# Side-chain swaps in a minibinder against a DUF3168 protein

The target is a DUF3168 domain-containing protein.

Target sequence: MSSSPDIIKDASDALKPISDRKIIVMQGWYDKNIHDKHVTLWDLGENDENYSDDDAEGVTLSVQVTIFSESDEVELAREIKSLMKANDFSFDGRNGDDSKPEDGIYMKAQRFSKFYETEE

Starting minibinder: SLREEIVDLLREEGGIRNMPPEDLEALSDSELAEYKRRLEAARGNKAAFHDVFMELWRFARRKAQ

Backbone model:
């Protein structure tokens, strides 16, 4: 049984309802060869907002979930946020989703974090 | 080249493997140098690094139009 945190796996699992309806969810960034909306996962690494070295500490890992689409995917972004929060992720904020894109590709980026307890 | 150096930084720090140097062709050497400096300054902080990268990606796409 794995004890190592895997935020990409956990995020992918949280977003299964989206991938089940054939919206691509993948690790990476915008892929111009995908001629449809797609969702990418970016591992943002460890986020240490505490300075304690106590034994019972954990790690906070962060991930960015980004929608690329020719349409303004407000409803999909809301669904992603809801699914992630239902799976114990905290919502940390949005990037780049308030302006009409000049290049025709909407990019809606949301950042999440999850605390993983250290096992003794 | 500066473009190749930036792509290498994106791969090493961000894990981004599908952005070719050609996506940065529209940027000038001074623009590339500035973004390279910002990406290097953000190494070790993936969130800050990815903020600079998203700005770079948006800028490059705008310039290519």
């Amino acid at each position: 049984m794995s004890s190592s945190p895997d935020i990409i796996k956990d995020a992918s699992d949280a977003l299964k309802p989206i991938s089940d309806r054939k919206i691509i969810v993948m690790q990476g960034w915008y892929d111009k060869n995908i001629h449809d909306k797609h969702v990418t996962l970016w591992d943002l690494g460890e986020n240490d907002e505490n300075y304690s070295d106590d034994d019972a500490e954990g790690v906070t890992l962060s991930v960015q979930v980004t929608i690329f689409s020719e349409s303004d995917e407000v409803e999909l972004a809301r669904e992603i946020k809801s699914l992630m929060k239902a799976n114990d992720f905290s919502f940390d904020g949005r990037n780049g989703d308030d302006s009409k894109p000049e290049d025709g590709i909407y990019m809606k980026a949301q950042r999440f974090s999850k605390f993983y307890e250290t096992e003794e | 080249s500066l473009r190749e150096e930036i792509v290498d930084l994106l791969r090493e720090e961000g894990g981004i493997r599908n952005m070719p140097p050609e996506d940065l062709e529209a940027l000038s050497d001074s623009e590339l140098a500035e973004y390279k400096r910002r990406l290097e300054a953000a190494r070790g902080n993936k969130a800050a690094f990815h903020d600079v990268f998203m700005e770079l990606w948006r800028f490059a796409r705008r310039k290519a139009q």

Every structure and outcome here is computed rather than measured.

## 1. R58->Y

In helix 3 of the starting binder, our first reference, R58 forms a salt bridge with target D103 and a hydrogen bond to the backbone of target I105. What happens with tyrosine instead?

Prediction: The design ranks lower, so R58 stays. Y58 rests against target P101 and makes neither polar link, plausibly because a stiff, neutral ring suits this acidic loop poorly.

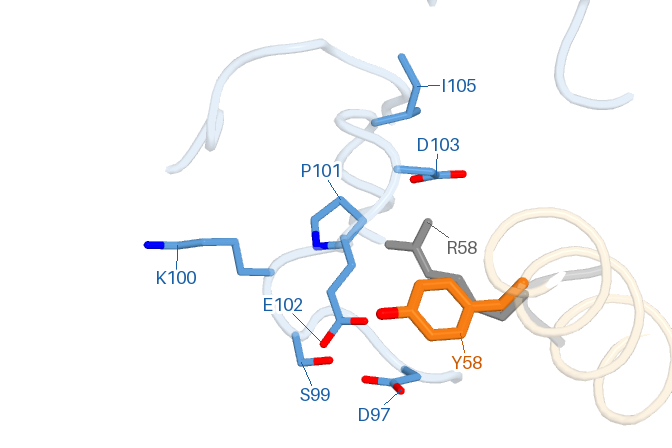
R58->Y near target P101, D103 and I105, with the old side chain gray, the new one orange and target residues blue. Only one of the repeated predictions is pictured each time, with dashes for its possible hydrogen bonds; a bond that most other predictions lack is treated as absent in the text.

## 2. F53->G

The binder's F53, also in helix 3, leans on target W29. What if glycine removes the side chain altogether?

Prediction: The ranking holds level, and the reference keeps F53. G53 only grazes W29, but binder I16 shifts from target W42 to W29, while binder M54 and W57 pick up target W42 and I105, respectively. This rearrangement may make up for the missing ring.

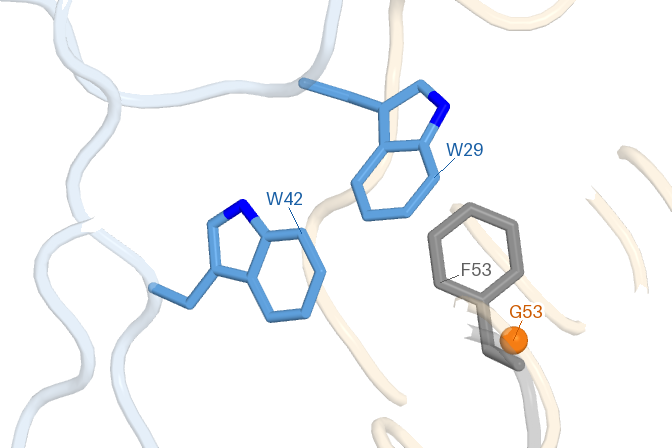
F53->G beside target W29 and W42.

## 3. Q65->Y

The binder's last residue, Q65, touches target E102 and D103 and hydrogen-bonds to the E102 backbone. How does an aromatic end compare?

Prediction: There is no clear change, and the swap is set aside. Y65 retains only the D103 contact, suggesting that the terminal hydrogen bond contributes little.

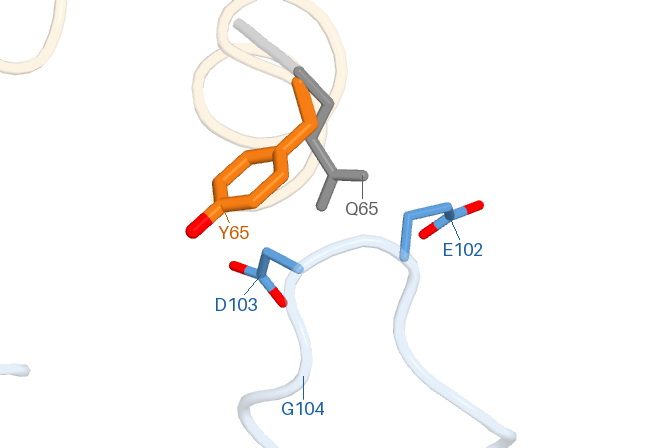
Q65->Y with target E102, D103 and G104.

## 4. R61->N

From helix 3, binder R61 lies against target D103 and forms a salt bridge with it. What does a shorter, uncharged asparagine do?

Prediction: Predicted affinity is essentially unchanged, and R61 remains. N61 still meets D103, now with a hydrogen bond, which may stand in for the charge pair.

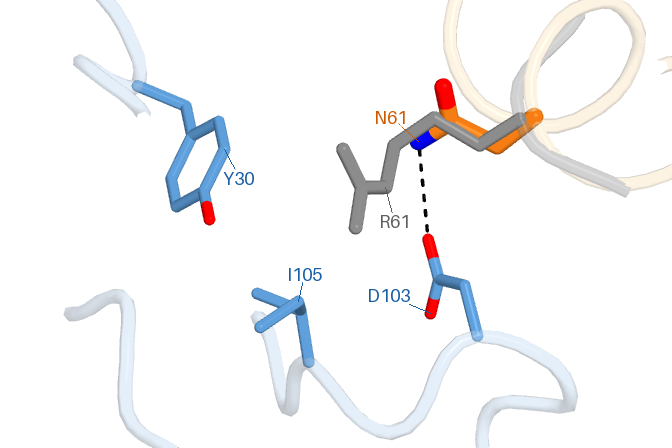
R61->N near target Y30, D103 and I105.

## 5. H50->L

Binder H50 points from helix 3 onto the target's strand residues W42 and L44. How does leucine fare here?

Prediction: This is a predicted gain, and the design becomes the reference. L50 keeps both contacts and reaches target Q64, which binder M54 gives up. A fully nonpolar side chain probably matches the tryptophan and leucine surface better than histidine, whose polar nitrogens are costly to bury.

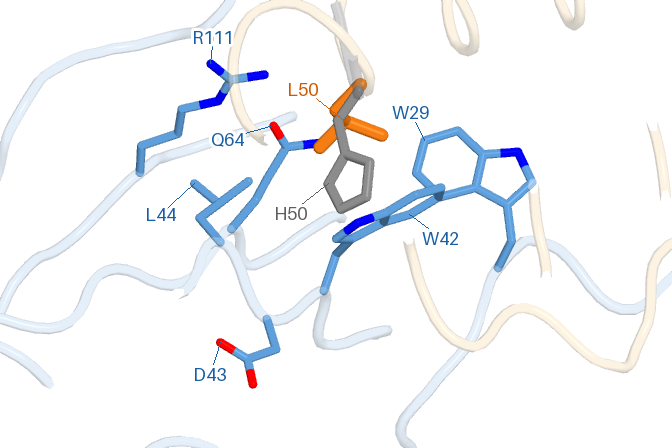
H50->L among target W42, L44 and Q64.

## 6. D23->E

In a binder loop, D23 makes a salt bridge with K32 on a target helix. Does it matter if the same charge sits one carbon farther out?

Prediction: The ranking hardly moves, so D23 is retained. E23 only brushes K32, and binder N18 loses a hydrogen bond to the backbone of target W29. Neither link appears essential.

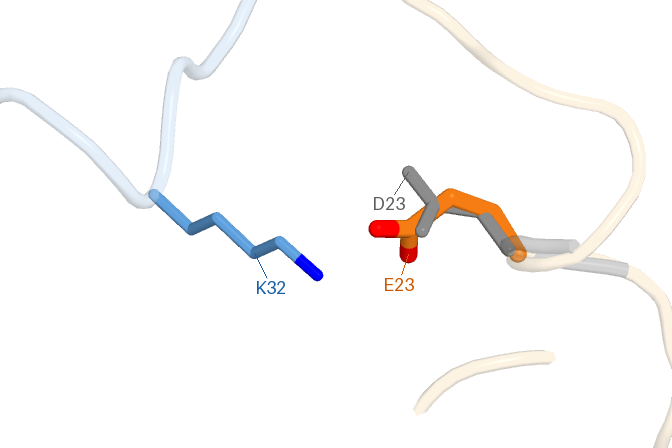
D23->E next to target K32.

## 7. R58->Y alongside L50

In the current reference, binder R58 lies against target M107. What does tyrosine do in this setting?

Prediction: Predicted affinity falls, and the swap is dropped. Y58 touches target M107 and E102, but binder D51 loses its hydrogen bond to target N95, and binder R62 loses contact with E102. The bulky ring may make room for itself at its neighbors' expense.

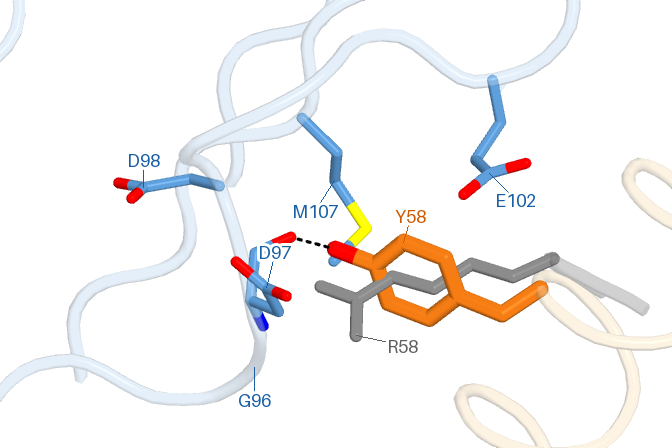
R58->Y with target G96, E102 and M107.

## 8. R61->V

Binder R61 now touches target Y30 as well as its salt-bridge partner, D103. What follows from valine, whose side chain offers neither charge nor hydrogen bonds?

Prediction: The design ties with the reference, which keeps R61. V61 still touches D103, and binder W57 gains target I105, while binder M54, R58 and R62 lose target N95, M107 and E102, respectively. As with asparagine, the salt bridge looks dispensable.

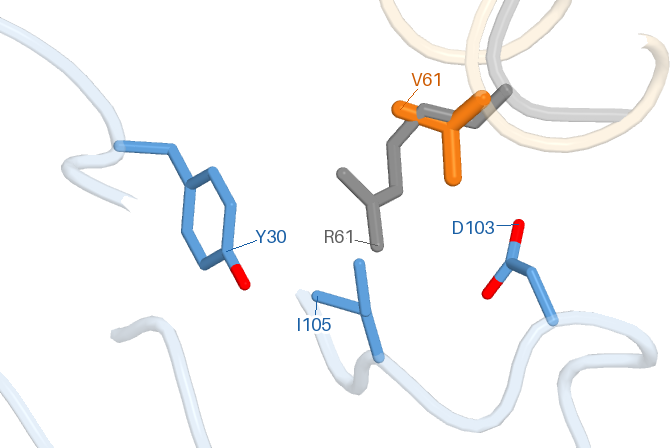
R61->V beside target Y30, D103 and I105.

## 9. N45->S

N45 sits in a binder loop just before helix 3 and has no lasting contact with the target. Does a smaller polar residue make a difference?

Prediction: No real shift appears, and N45 stays. Serine finds no consistent partner either, the likely reason for the flat result.

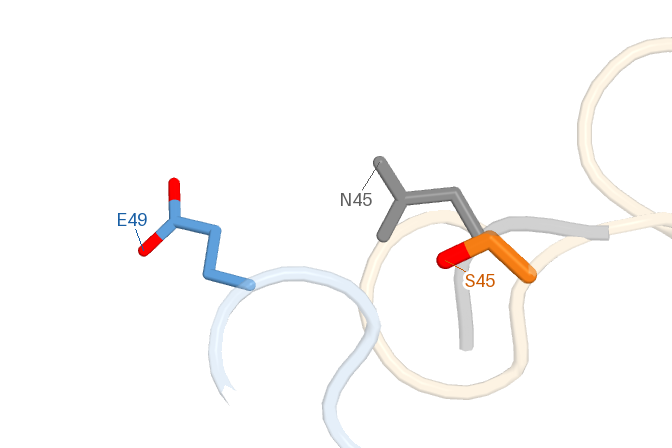
N45->S with target E49.

## 10. M54->Q

Midway along helix 3, binder M54 nestles against target W29, N95 and M107. How does glutamine, similar in length but polar, compare?

Prediction: It comes out even and is not adopted. Q54 keeps W29 and M107 and hydrogen-bonds to target Q64 and N95, including the N95 backbone, while binder R58 leaves M107. The new bonds may only repay the cost of taking an amide out of water.

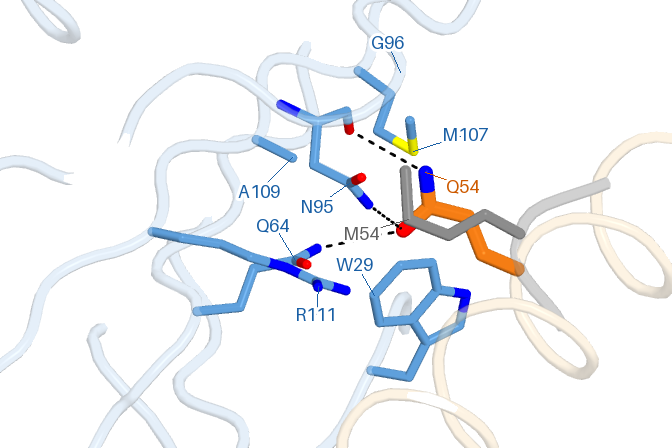
M54->Q among target W29, Q64, N95 and M107.

## 11. M54->Y

The reference still has M54 between target W29, N95 and M107. What if tyrosine takes that space?

Prediction: The result is a large predicted loss, so methionine stays. Y54 touches target W29, G96 and M107 and hydrogen-bonds to the D97 backbone. Binder N18 gains a hydrogen bond to the target Y30 backbone, and binder R58 trades target M107 for a salt bridge with E102. Meanwhile, binder D51 and R62 lose target N95 and E102, respectively. Since flexible glutamine is tolerated, the rigid ring is probably too bulky here.

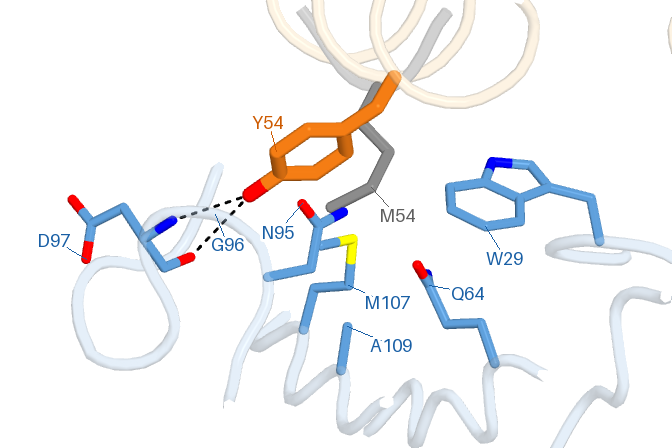
M54->Y near target W29, G96, D97 and M107.

## 12. F53->T

With L50 in place, binder F53 contacts both target W29 and W42. What does the small, branched threonine do?

Prediction: The design ranks lower and is discarded. T53 holds only W29, which binder M19 now also touches, and binder D51 and R62 again lose target N95 and E102. Size alone cannot explain this, because glycine is tolerated in the starting binder. The ring may matter more once it spans both tryptophans, or threonine's branching may sit awkwardly here.

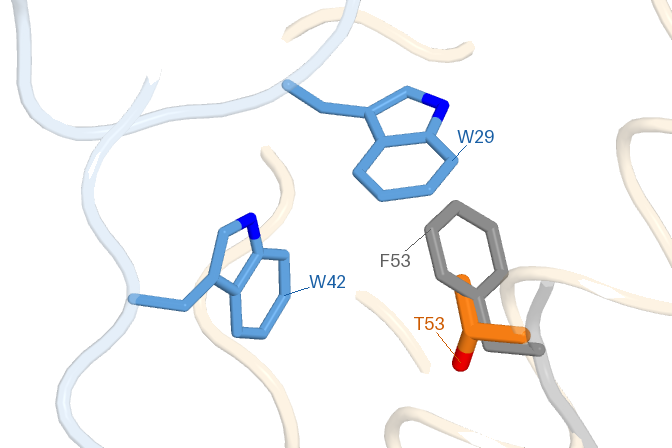
F53->T beside target W29 and W42.

## 13. I16->V/N18->M

In the loop after helix 1, binder I16 touches target G28, W29 and W42, while binder N18 hydrogen-bonds to the W29 backbone. What comes of trimming the first and making the second nonpolar?

Prediction: Predicted affinity rises, and both swaps enter the reference. V16 only skims target Q27 and G28, while M18 takes over the contacts with G28 and W42. Flexible methionine may cover this patch better, though neither swap can be credited alone.

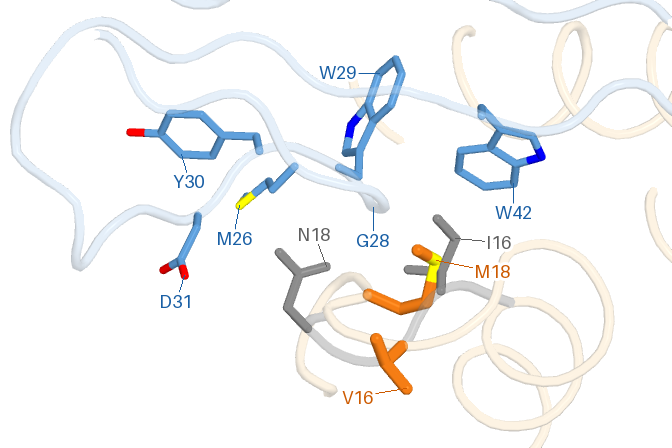
I16->V/N18->M around target G28, W29 and W42.

## 14. E13->N

Binder E13, in helix 1, has no regular partner on the target. Does trading its negative charge for an amide matter?

Prediction: The design is on a par with the reference, and E13 remains. N13 makes only glancing contact with target W42, probably too little to count.

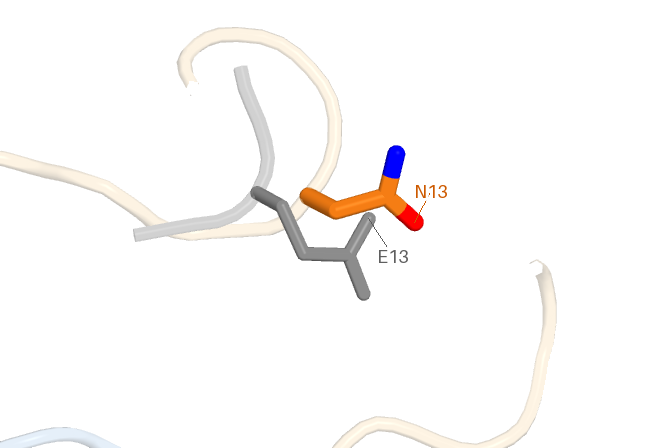
E13->N, with no target residue near enough to be drawn.

## 15. G14->Q

Next along helix 1, binder G14 scarcely reaches target W42. What happens when it acquires a glutamine side chain?

Prediction: The design ranks higher and takes over as the reference. Q14 lies against target W42 and D43, hydrogen-bonds to the D43 backbone, and bonds to target Q27 through both its own backbone and its side chain. Binder K46, F49 and L50 also gain target G45, W42 and W29, respectively. Glutamine seems to fill an empty space while finding partners for its amide.

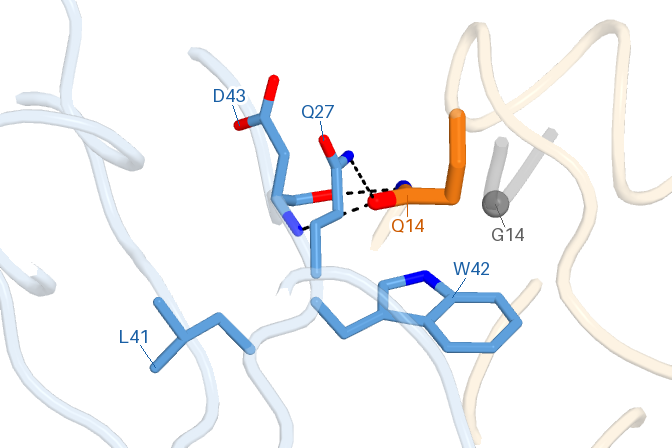
G14->Q with target Q27, L41, W42 and D43.

## 16. Q14->M/M18->G

Binder Q14 touches target W42 and bonds to Q27 and D43, while binder M18 covers target G28 and W42. What if methionine moves to position 14, leaving glycine at 18?

Prediction: The pair brings a predicted loss, and neither swap is kept. M14 touches W42 without the hydrogen bonds, and G18 merely grazes target W29. Binder V16 and M54 pick up target W42 and N95, but the recent gains at binder K46, F49 and L50 vanish. The cause could be the lost polar anchor, the lost loop packing or both.

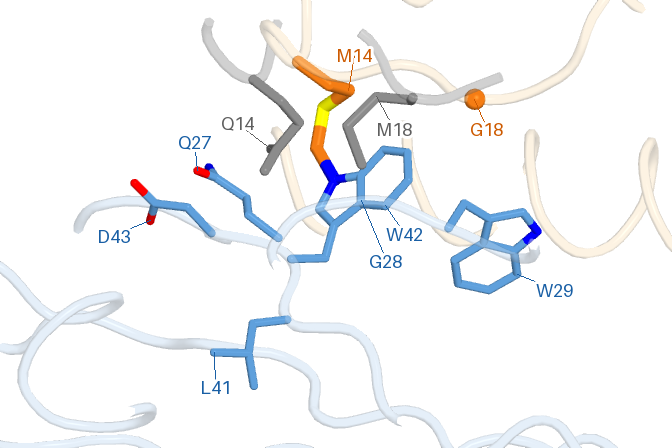
Q14->M/M18->G near target Q27, G28, W29, W42 and D43.

## 17. R58->P

Binder R58 now hydrogen-bonds to the backbone of target G96. How does proline fare at this point in helix 3?

Prediction: Predicted affinity holds steady, and the reference keeps arginine. P58 touches target E102. Binder L10 and M54 gain target W42 and N95, and binder M18 forms a backbone-to-backbone hydrogen bond with target W29, which binder L50 no longer touches. Proline usually strains a helix, so the added contacts may be offsetting a cost.

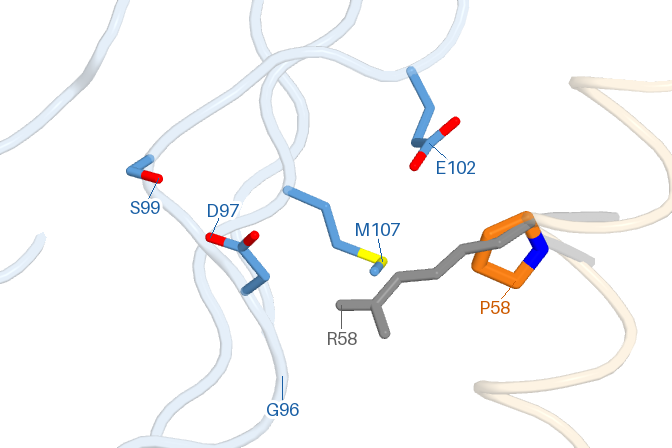
R58->P beside target G96, E102 and M107.

## 18. A47->L

Near the start of helix 3, binder A47 is only just within reach of target L44 and R111. What does a larger nonpolar side chain do?

Prediction: The swap gives a predicted gain and is carried forward. L47 settles against target L44, although binder L50 loses target W29 and binder R61 keeps its salt bridge to target D103 without the close packing. Leucine probably extends the hydrophobic cover over L44.

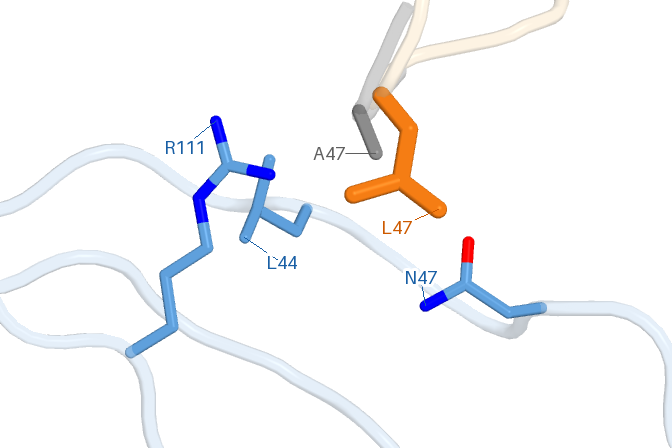
A47->L with target L44, N47 and R111.

## The final design

The best design overall carries G14->Q/I16->V/N18->M/A47->L/H50->L. It ranks far higher than the start, and its interface is predicted with confidence.

Final sequence: SLREEIVDLLREEQGVRMMPPEDLEALSDSELAEYKRRLEAARGNKLAFLDVFMELWRFARRKAQ

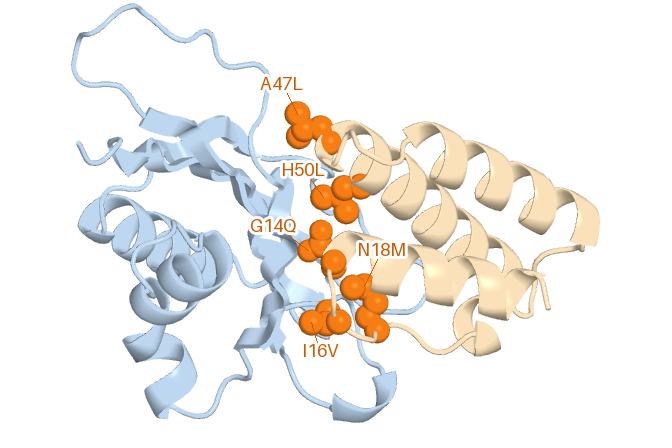
The final complex, with the target pale blue, the binder pale orange and side chains that differ from the start as orange spheres.

## What this target wants from a binder

The predictions favor nonpolar cover for the target strand bearing W42 and L44, supplied by leucines at binder positions 47 and 50, with F49 and F53 alongside. They also favor glutamine at binder position 14, bonding to target Q27 and the D43 backbone, and the binder pair V16 and M18 over target Q27, G28 and W42.

Around target W29 and M107, binder position 54 suits a flexible, unbranched side chain, either methionine or glutamine. Binder W57 contacts target W29, Y30, F68 and M107, and binder D51 pairs with target R111, though neither is tested by a swap. Polar links from binder positions 23, 61 and 65 look replaceable.

The swaps to avoid, by these predictions, are tyrosine at binder position 58 and especially at 54, threonine at 53, and the joint replacement Q14->M/M18->G.